# Reading the interface between a minibinder and a Terasakiella thioesterase

A tyrosine sits at the end of a β-strand in this target, a thioesterase from Terasakiella, and offers a binder two things at once: a backbone to hydrogen-bond with and an aromatic ring to lean against. The binder considered here is a 66-residue minibinder. All structures and binding outcomes below come from computation, and none has been measured.

Target sequence: MNELVLRKMESYSYWTDEVIRFADLDRVGHVNNTAFATYSESGRVDFLETVYPGSTGGHGIGWVIAKITIHYLAAAYYPGKVKIGTLVRKIGNSSVVIEQGLFCNDKCFSTIENVMVWADTQNEKSVPLPDDLRENLQAYLR

Starting binder: SEVFRFPKRLTVVEPLKFLMKLGGPFPPGTTLTIEPRFDEDLNEFYDFVVLKTPKEVRIFKFYKEN

This is the structural model for those sequences.
């Protein structure tokens, strides 16, 4: 799937809503680029908790980020709402590639690529995705 | 099962805040990649960061403070 498809709202079936806060603005009145990562985080955690409740919050086995890539495409403005689209690109043995699009007024201002690993955080080891987690992720595979 | 050494985090906001202080806001077309890696000489994790703007590529390594 090329980057242009990721900029279209119809590419995504999972949505998380966020609100642009006045505190998110930089000194010139645009949404600060650090806030893009915060919106991405909100969508990522929301999605992963929906797919597998408890997977992001505890000690033991859970998700870790192996790599994240943020594309800065356009400025975003206050006031407004962010629609965060999330899809699964690839399901590996212990890893999942997740793609996101950030939209304001139906216009994409950022895309984010996430490589997530299912891991035993105590022993610092990857763990195969449980069968039920793998099955739940399949619903969002694009 | 393969053994990895992971930083225990779900967020990458801290390296981004530092980069914004140095040279933000980022122009359209900028790509930022953050990848946790393990430094075997120091026996610790760091964030390997590649900031690619339309005009340049900058690479950073961010270690935790002791």
């Amino acid at each position: 799937m090329n980057e242009l498809v990721l900029r279209k709202m119809e590419s995504y079936s999972y949505w998380t809503d966020e609100v642009i806060r006045f505190a998110d603005l930089d000194r010139v009145g645009h949404v600060n680029n650090t806030a893009f990562a915060t919106y991405s985080e909100s969508g990522r955690v929301d999605f992963l908790e929906t797919v597998y409740p408890g997977s992001t919050g505890g000690h033991g086995i859970g998700w870790v980020i192996a790599k994240i890539t943020i594309h800065y495409l356009a400025a975003a403005y206050y006031p407004g709402k962010v629609k965060i689209g999330t899809l699964v690109r690839k399901i590996g043995n212990s890893s999942v590639v997740i793609e996101q699009g950030l939209f304001c007024n139906d216009k994409c201002f950022s895309t984010i690529e996430n490589v997530m690993v299912w891991a035993d955080t105590q022993n610092e080891k990857s763990v195969p995705l449980p069968d039920d987690l793998r099955e739940n992720l399949q619903a969002y595979l694009r | 099962s393969e053994v990895f050494r992971f930083p225990k985090r779900l967020t990458v906001v801290e390296p981004l805040k530092f980069l914004m202080k140095l040279g933000g806001p980022f122009p359209p077309g900028t790509t930022l990649t953050i990848e946790p890696r393990f430094d075997e000489d120091l026996n610790e994790f760091y964030d390997f960061v590649v900031l690619k703007t339309p005009k340049e590529v900058r690479i950073f390594k961010f270690y935790k403070e002791n």

That tyrosine is Tyr72. In the starting design, the binder's second strand pairs with the target strand through backbone hydrogen bonds to Ile68, Ile70 and Tyr72. The binder's helix rests against the target helix bearing Asn33 and Thr34, and a binder loop touches both regions. Each candidate is compared with the reference, meaning the best design so far, and edits carry forward only when their candidate becomes the reference.

## The loop and the far end of the paired strand

The first candidate carries F26T. The binder's Phe26, in the loop, lies against the target's Asn33 and Tyr72 and makes a backbone hydrogen bond to Asn33. Binding is modelled for F26T, which neither helps nor hurts it.

Thr26 still touches Asn33, but the hydrogen bond and the Tyr72 contact go. So does the packing of binder Met20 on target Asn33 and of binder Thr31 on target His71. The aromatic ring appears dispensable here, although the contacts do not explain why these losses cost so little.

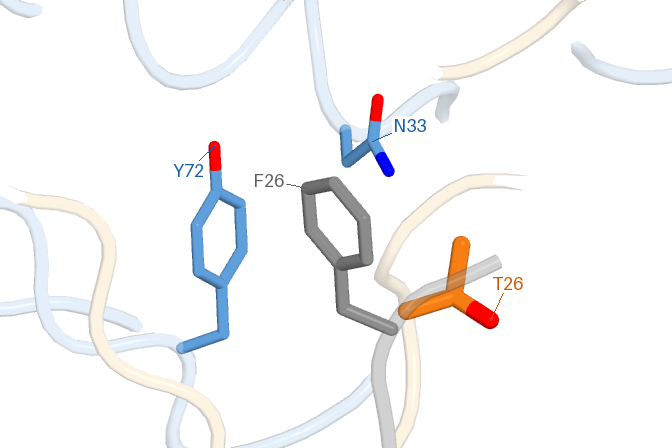
F26T beside target Asn33 and Tyr72, with the old side chain in gray, the new one in orange and target residues in blue. Only one of the repeated predictions is pictured each time, with dashes for its possible hydrogen bonds; the discussion ignores those that don't recur across predictions.

P36R changes the far end of the binder's paired strand, where proline rests on the target's Ala66. With P36R, the binder is predicted to hold the target more firmly, and this candidate becomes the reference.

Arg36 forms a backbone-to-backbone hydrogen bond with Ala66 and a salt bridge with the target's Glu124, while binder Phe6 loses touch with target Val64. Proline has no amide hydrogen to donate, so replacing it probably lets the strand pairing extend. The charge pairing may contribute too.

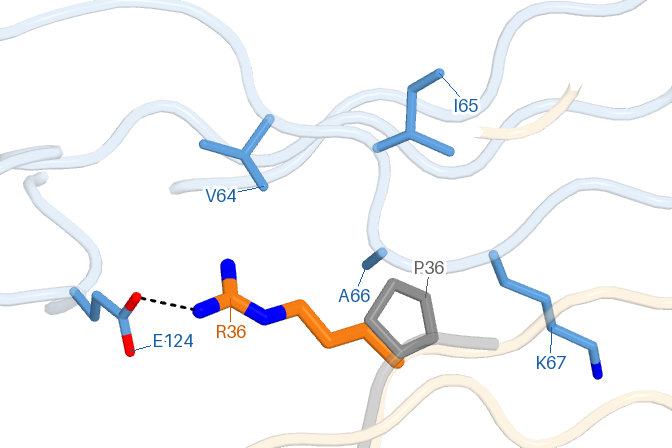
P36R with target Val64, Ile65, Ala66, Lys67 and Glu124.

Back in the loop, P25E replaces a proline that only grazes the target's Asp26 and Asn33. For this variant, we'd expect binding on par with the reference's.

Glu25 just brushes Asn33, and binder Met20 picks up a contact with target Thr34. The position seems too peripheral for the new charge to matter, and proline stays.

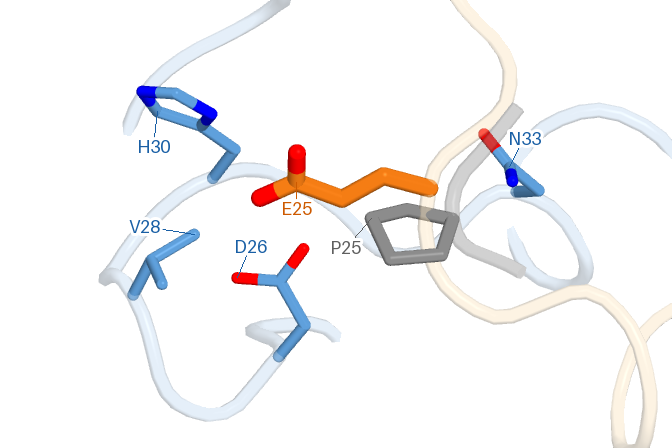
P25E with target Asp26, Val28, His30 and Asn33.

## The helix and the surroundings of the target's Tyr72

L16M alters the binder's helix, where Leu16 sits against the target's Thr34. When binding is computed for L16M, the edit makes no appreciable difference.

The longer, more flexible methionine keeps Thr34 and also reaches the target's Ala37 and Ile70. The cost of ordering a flexible side chain may offset that extra reach. The reference keeps leucine.

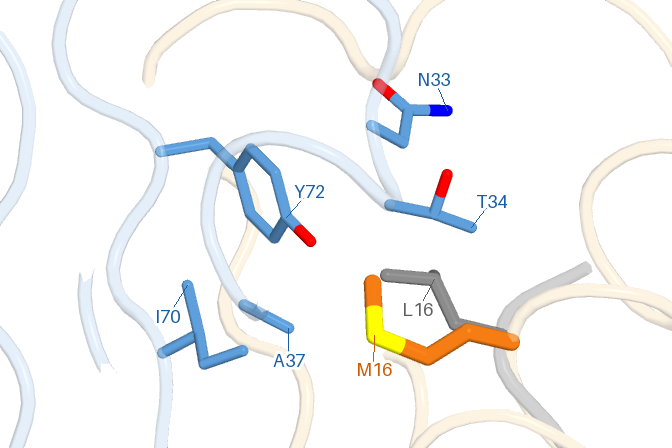
L16M with target Asn33, Thr34, Ala37, Ile70 and Tyr72.

T30L falls in the paired strand, where binder Thr30 both lies against target Tyr72 and shares a backbone hydrogen bond with it. With T30L, the modelled binder holds the target less firmly, so threonine stays.

Leu30 makes the same kinds of contact, which leaves the decline unexplained by contacts alone. One possibility is that threonine, branched at its β-carbon, favors the strand conformation and fits beside the ring more easily than bulkier leucine.

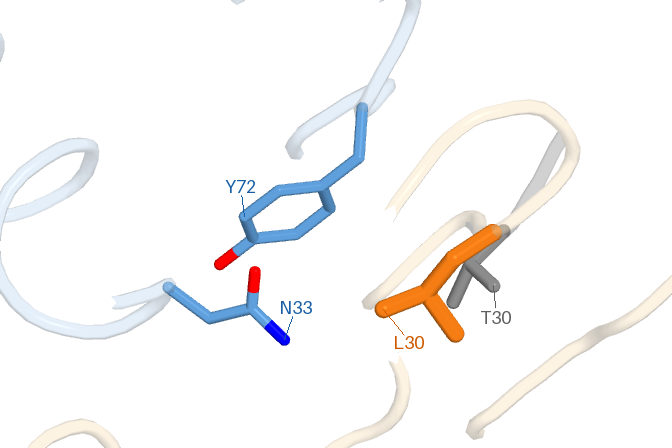
T30L with target Asn33 and Tyr72.

L16S puts a small polar residue in place of the helix leucine that meets target Thr34. We'd expect this variant to bind about as well as the reference, which stands.

Ser16 only skims the target's Thr34 and Thr38, and the binder shifts. Its Val12 leaves target Ile68, its Met20 leaves target Asn33, and its Gly23 takes over from Phe26 in making a backbone hydrogen bond to Asn33. The rearrangement may compensate for the lost packing.

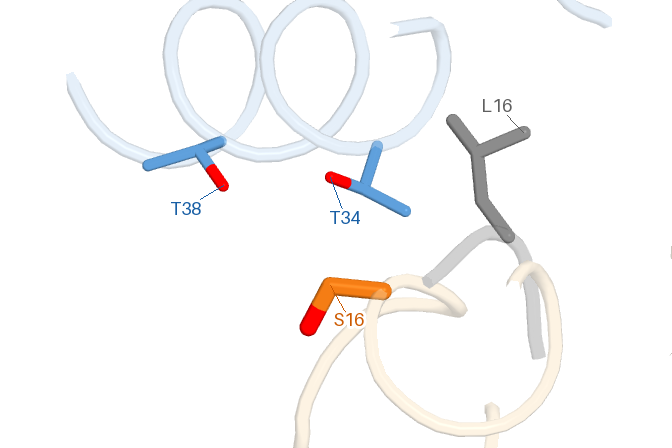
L16S with target Thr34 and Thr38, the old binder overlaid on the new pose.

L16I swaps the same leucine, still against target Thr34, for its isomer. Binding is modelled for L16I, which helps it, and the edit joins P36R in the reference.

Ile16 touches Thr34 just as leucine does, so no new partner accounts for the gain. Since neither longer methionine nor smaller serine changes the outcome, the likely cause is shape: isoleucine carries its bulk closer to the backbone and may sit more snugly on the target helix.

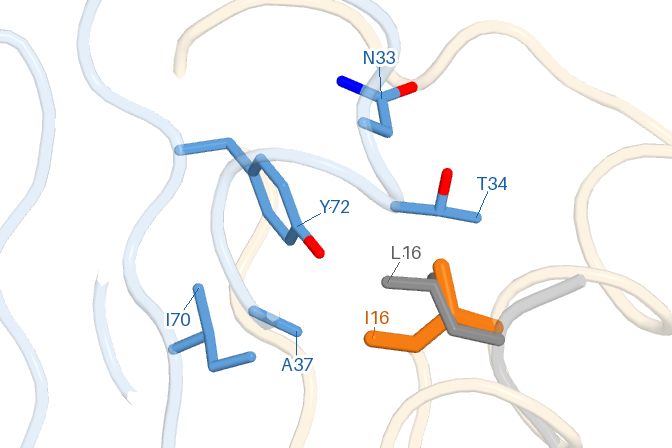
L16I with target Asn33, Thr34, Ala37, Ile70 and Tyr72.

P28I lies just before the paired strand, where the binder's proline makes only glancing contact with target Tyr72 and Leu73. With P28I, the binder is predicted to grip the target more firmly, and the edit carries forward.

Ile28 settles against the target's Ala74. In the binder's helix, Val13 now meets target Thr34 and Ile16 meets target Asn33. The hydrophobic side chain probably covers more target surface, and removing proline's constraint on the loop may help the helix seat itself.

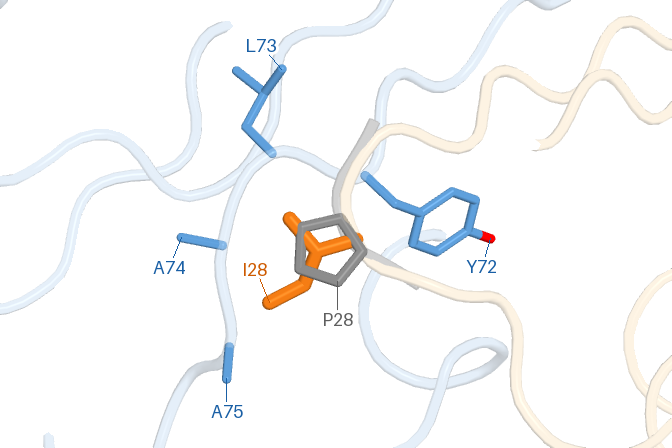
P28I with target Tyr72, Leu73, Ala74 and Ala75.

## The side chains facing the target's Asn33

F26R places a positive charge where binder Phe26 touches target Asn33 and Tyr72 and makes its backbone hydrogen bond to Asn33. For this variant, we'd expect binding to be far weaker than the reference's, and phenylalanine stays.

Arg26 keeps only the packing against Asn33. The helix contacts that came with P28I disappear, though binder Val12 gains one with target Ile65. Threonine gives up the same ring and hydrogen bond without penalty in the starting design, so the trouble is more likely arginine itself, whose long, charged side chain may be hard to accommodate here.

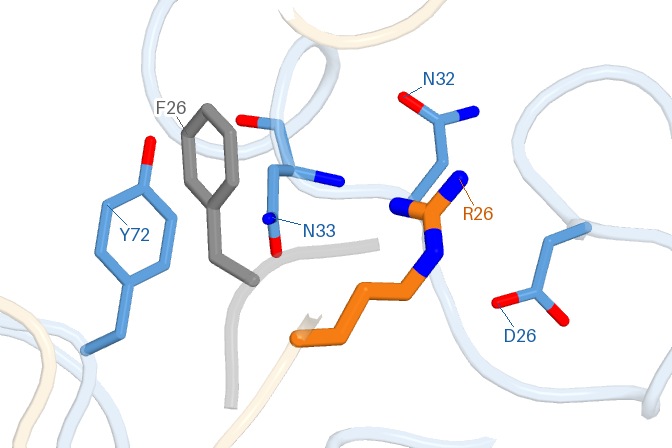
F26R with target Asp26, Asn32, Asn33 and Tyr72.

M20G removes the side chain of a binder helix residue that leans on target Asn33. Binding is computed for M20G, which hurts it severely, and the edit is dropped.

Gly20 scarcely reaches target Thr34, and the binder moves. Its Val12, Val13 and Ile16 lose their respective contacts with target Ile68, Thr34 and Asn33. Binder Val3 meets target Lys125 and binder Arg5 forms a salt bridge with target Glu124, but these do not make up the loss. Glycine offers little to pack with and tends to destabilize helices, and either effect could unseat this one.

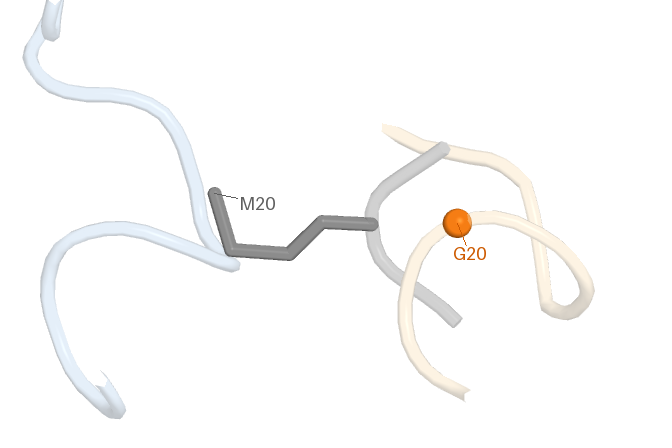
M20G, with the old binder overlaid on the new pose and no target residue near enough to draw.

M20Q replaces that same methionine, beside target Asn33, with a polar residue of similar length. With M20Q, the binder is predicted to hold the target just as firmly, and the reference is unchanged.

Gln20 preserves the Asn33 contact and adds a hydrogen bond to target Asn32. Taken with glycine, this suggests that the position needs a helix-friendly side chain with some reach, though not necessarily a hydrophobic one.

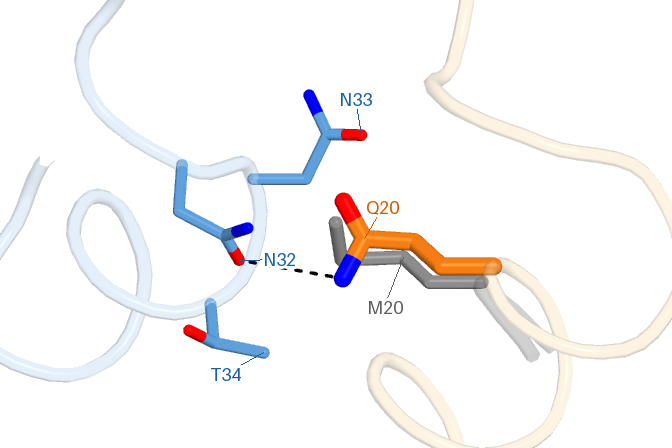
M20Q with target Asn32, Asn33 and Thr34.

## Across the helix, the strand and the target's Glu124

The next candidate combines P15I, K17Y and T33V. In the binder's helix, Pro15 has no lasting target contact and Lys17 touches target Thr34. In the strand, binder Thr33 rests on target Lys67 and hydrogen-bonds to target Thr69. We'd expect this variant to bind more strongly than the reference, and all three edits carry forward.

Ile15 still has no regular partner, Tyr17 only grazes Thr34, and Val33 lies against both Lys67 and Thr69 without the hydrogen bond. Removing proline may steady the helix, and valine suits a strand, but no single edit can take the credit.

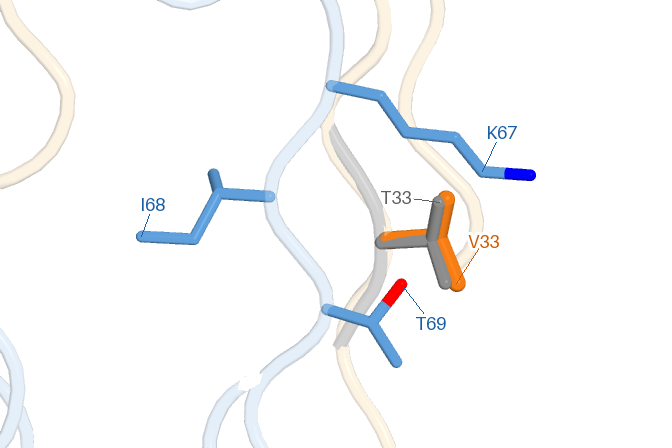
T33V with target Lys67, Ile68 and Thr69.

F45H sits in the binder's third strand, where Phe45 lightly brushes target Glu124. Modelled binding is neither helped nor hurt by F45H, so phenylalanine stays.

His45 makes fuller contact with Glu124. A polar ring is a reasonable neighbor for a carboxylate, but this contact seems too peripheral to count for much.

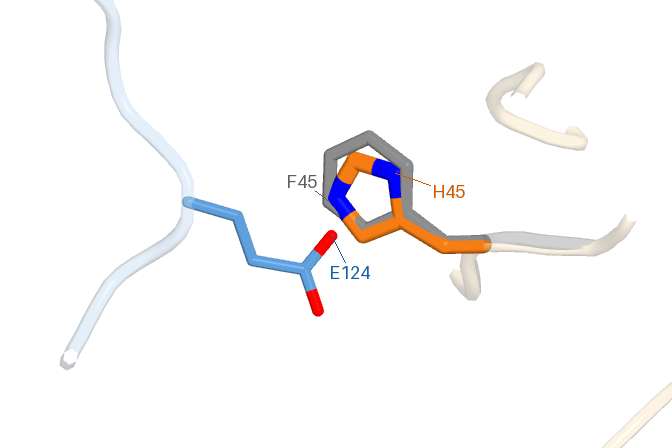
F45H with target Glu124.

M20E, V33T and R36K come together. In the reference, Met20 touches target Asn33, Val33 touches target Lys67 and Thr69, and Arg36 rests on and hydrogen-bonds to target Ala66 while forming a salt bridge with target Glu124. With these edits, the binder is predicted to hold on about as firmly, and none is kept.

Glu20 still meets Asn33, and Thr33 keeps Lys67 while restoring the hydrogen bond to Thr69. Lys36 retains the backbone bond to Ala66 but loses the packing there and the salt bridge. This hints that backbone pairing matters more than the salt bridge at position 36, although opposing effects among the edits could cancel.

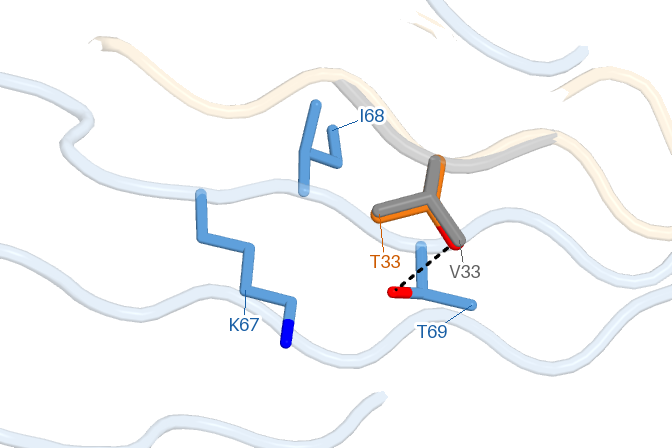
V33T with target Lys67, Ile68 and Thr69.

F45N puts a small amide in place of the binder ring that skims target Glu124. For this variant, we'd expect binding to match that of the reference, which again stands.

Asn45 hydrogen-bonds to Glu124. Such a bond often just replaces bonds to water, which may be why asparagine, like histidine, brings no advantage.

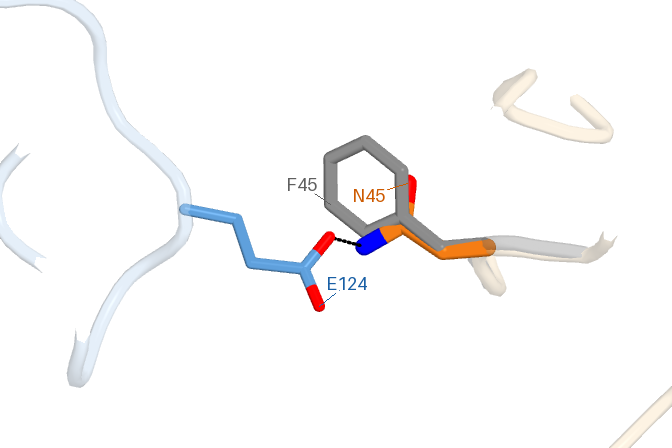
F45N with target Glu124.

I34V shortens binder Ile34, which lies against target Ile68 and pairs with its backbone. Binding is computed for I34V, which leaves it about the same, and isoleucine stays.

Val34 keeps both interactions. Both residues are hydrophobic and β-branched, so isoleucine's extra carbon appears unnecessary here.

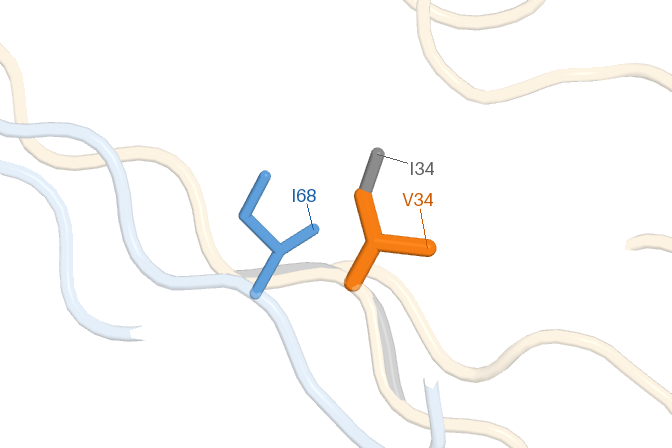
I34V with target Ile68.

## The whole interface

The best design of the series carries P15I, L16I, K17Y, P28I, T33V and P36R. It is predicted to bind far better than the start, and its interface is modelled with confidence.

Final binder: SEVFRFPKRLTVVEIIYFLMKLGGPFPIGTTLVIERRFDEDLNEFYDFVVLKTPKEVRIFKFYKEN

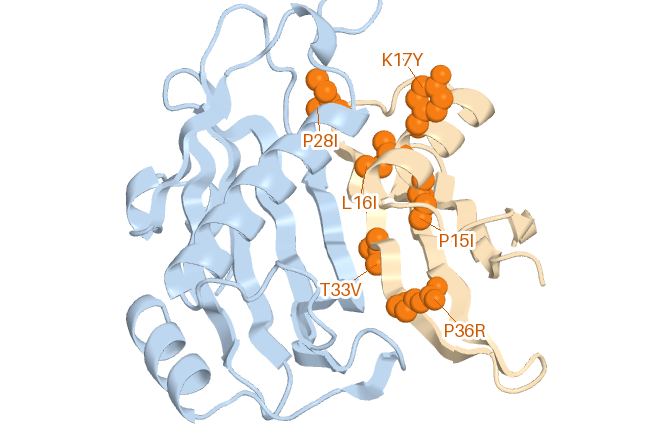
The final complex, with the target in pale blue, the binder in pale orange and side chains that differ from the start as orange spheres.

The predictions favor a binder strand that pairs with the target from Ala66 to Tyr72, through the backbones of binder positions 29, 30, 32, 34 and 36. They prefer threonine to leucine at 30 and accept isoleucine or valine at 34. At 36 they favor arginine over proline, probably for its free backbone amide, and lysine is tolerated alongside other edits.

Against the target's Asn33 and Thr34, the predictions favor a binder helix with isoleucine at 16 and a long side chain, such as methionine or glutamine, at 20. In the loop, they favor isoleucine at 28, against target Ala74, and an uncharged residue such as phenylalanine at 26. Binder Ile15, Tyr17 and Val33 are supported only as a group, and the polar replacements at 25 and 45 offer no predicted gain. The clearest things to avoid are glycine at 20 and arginine at 26, both of which cost the modelled helix contacts with the target.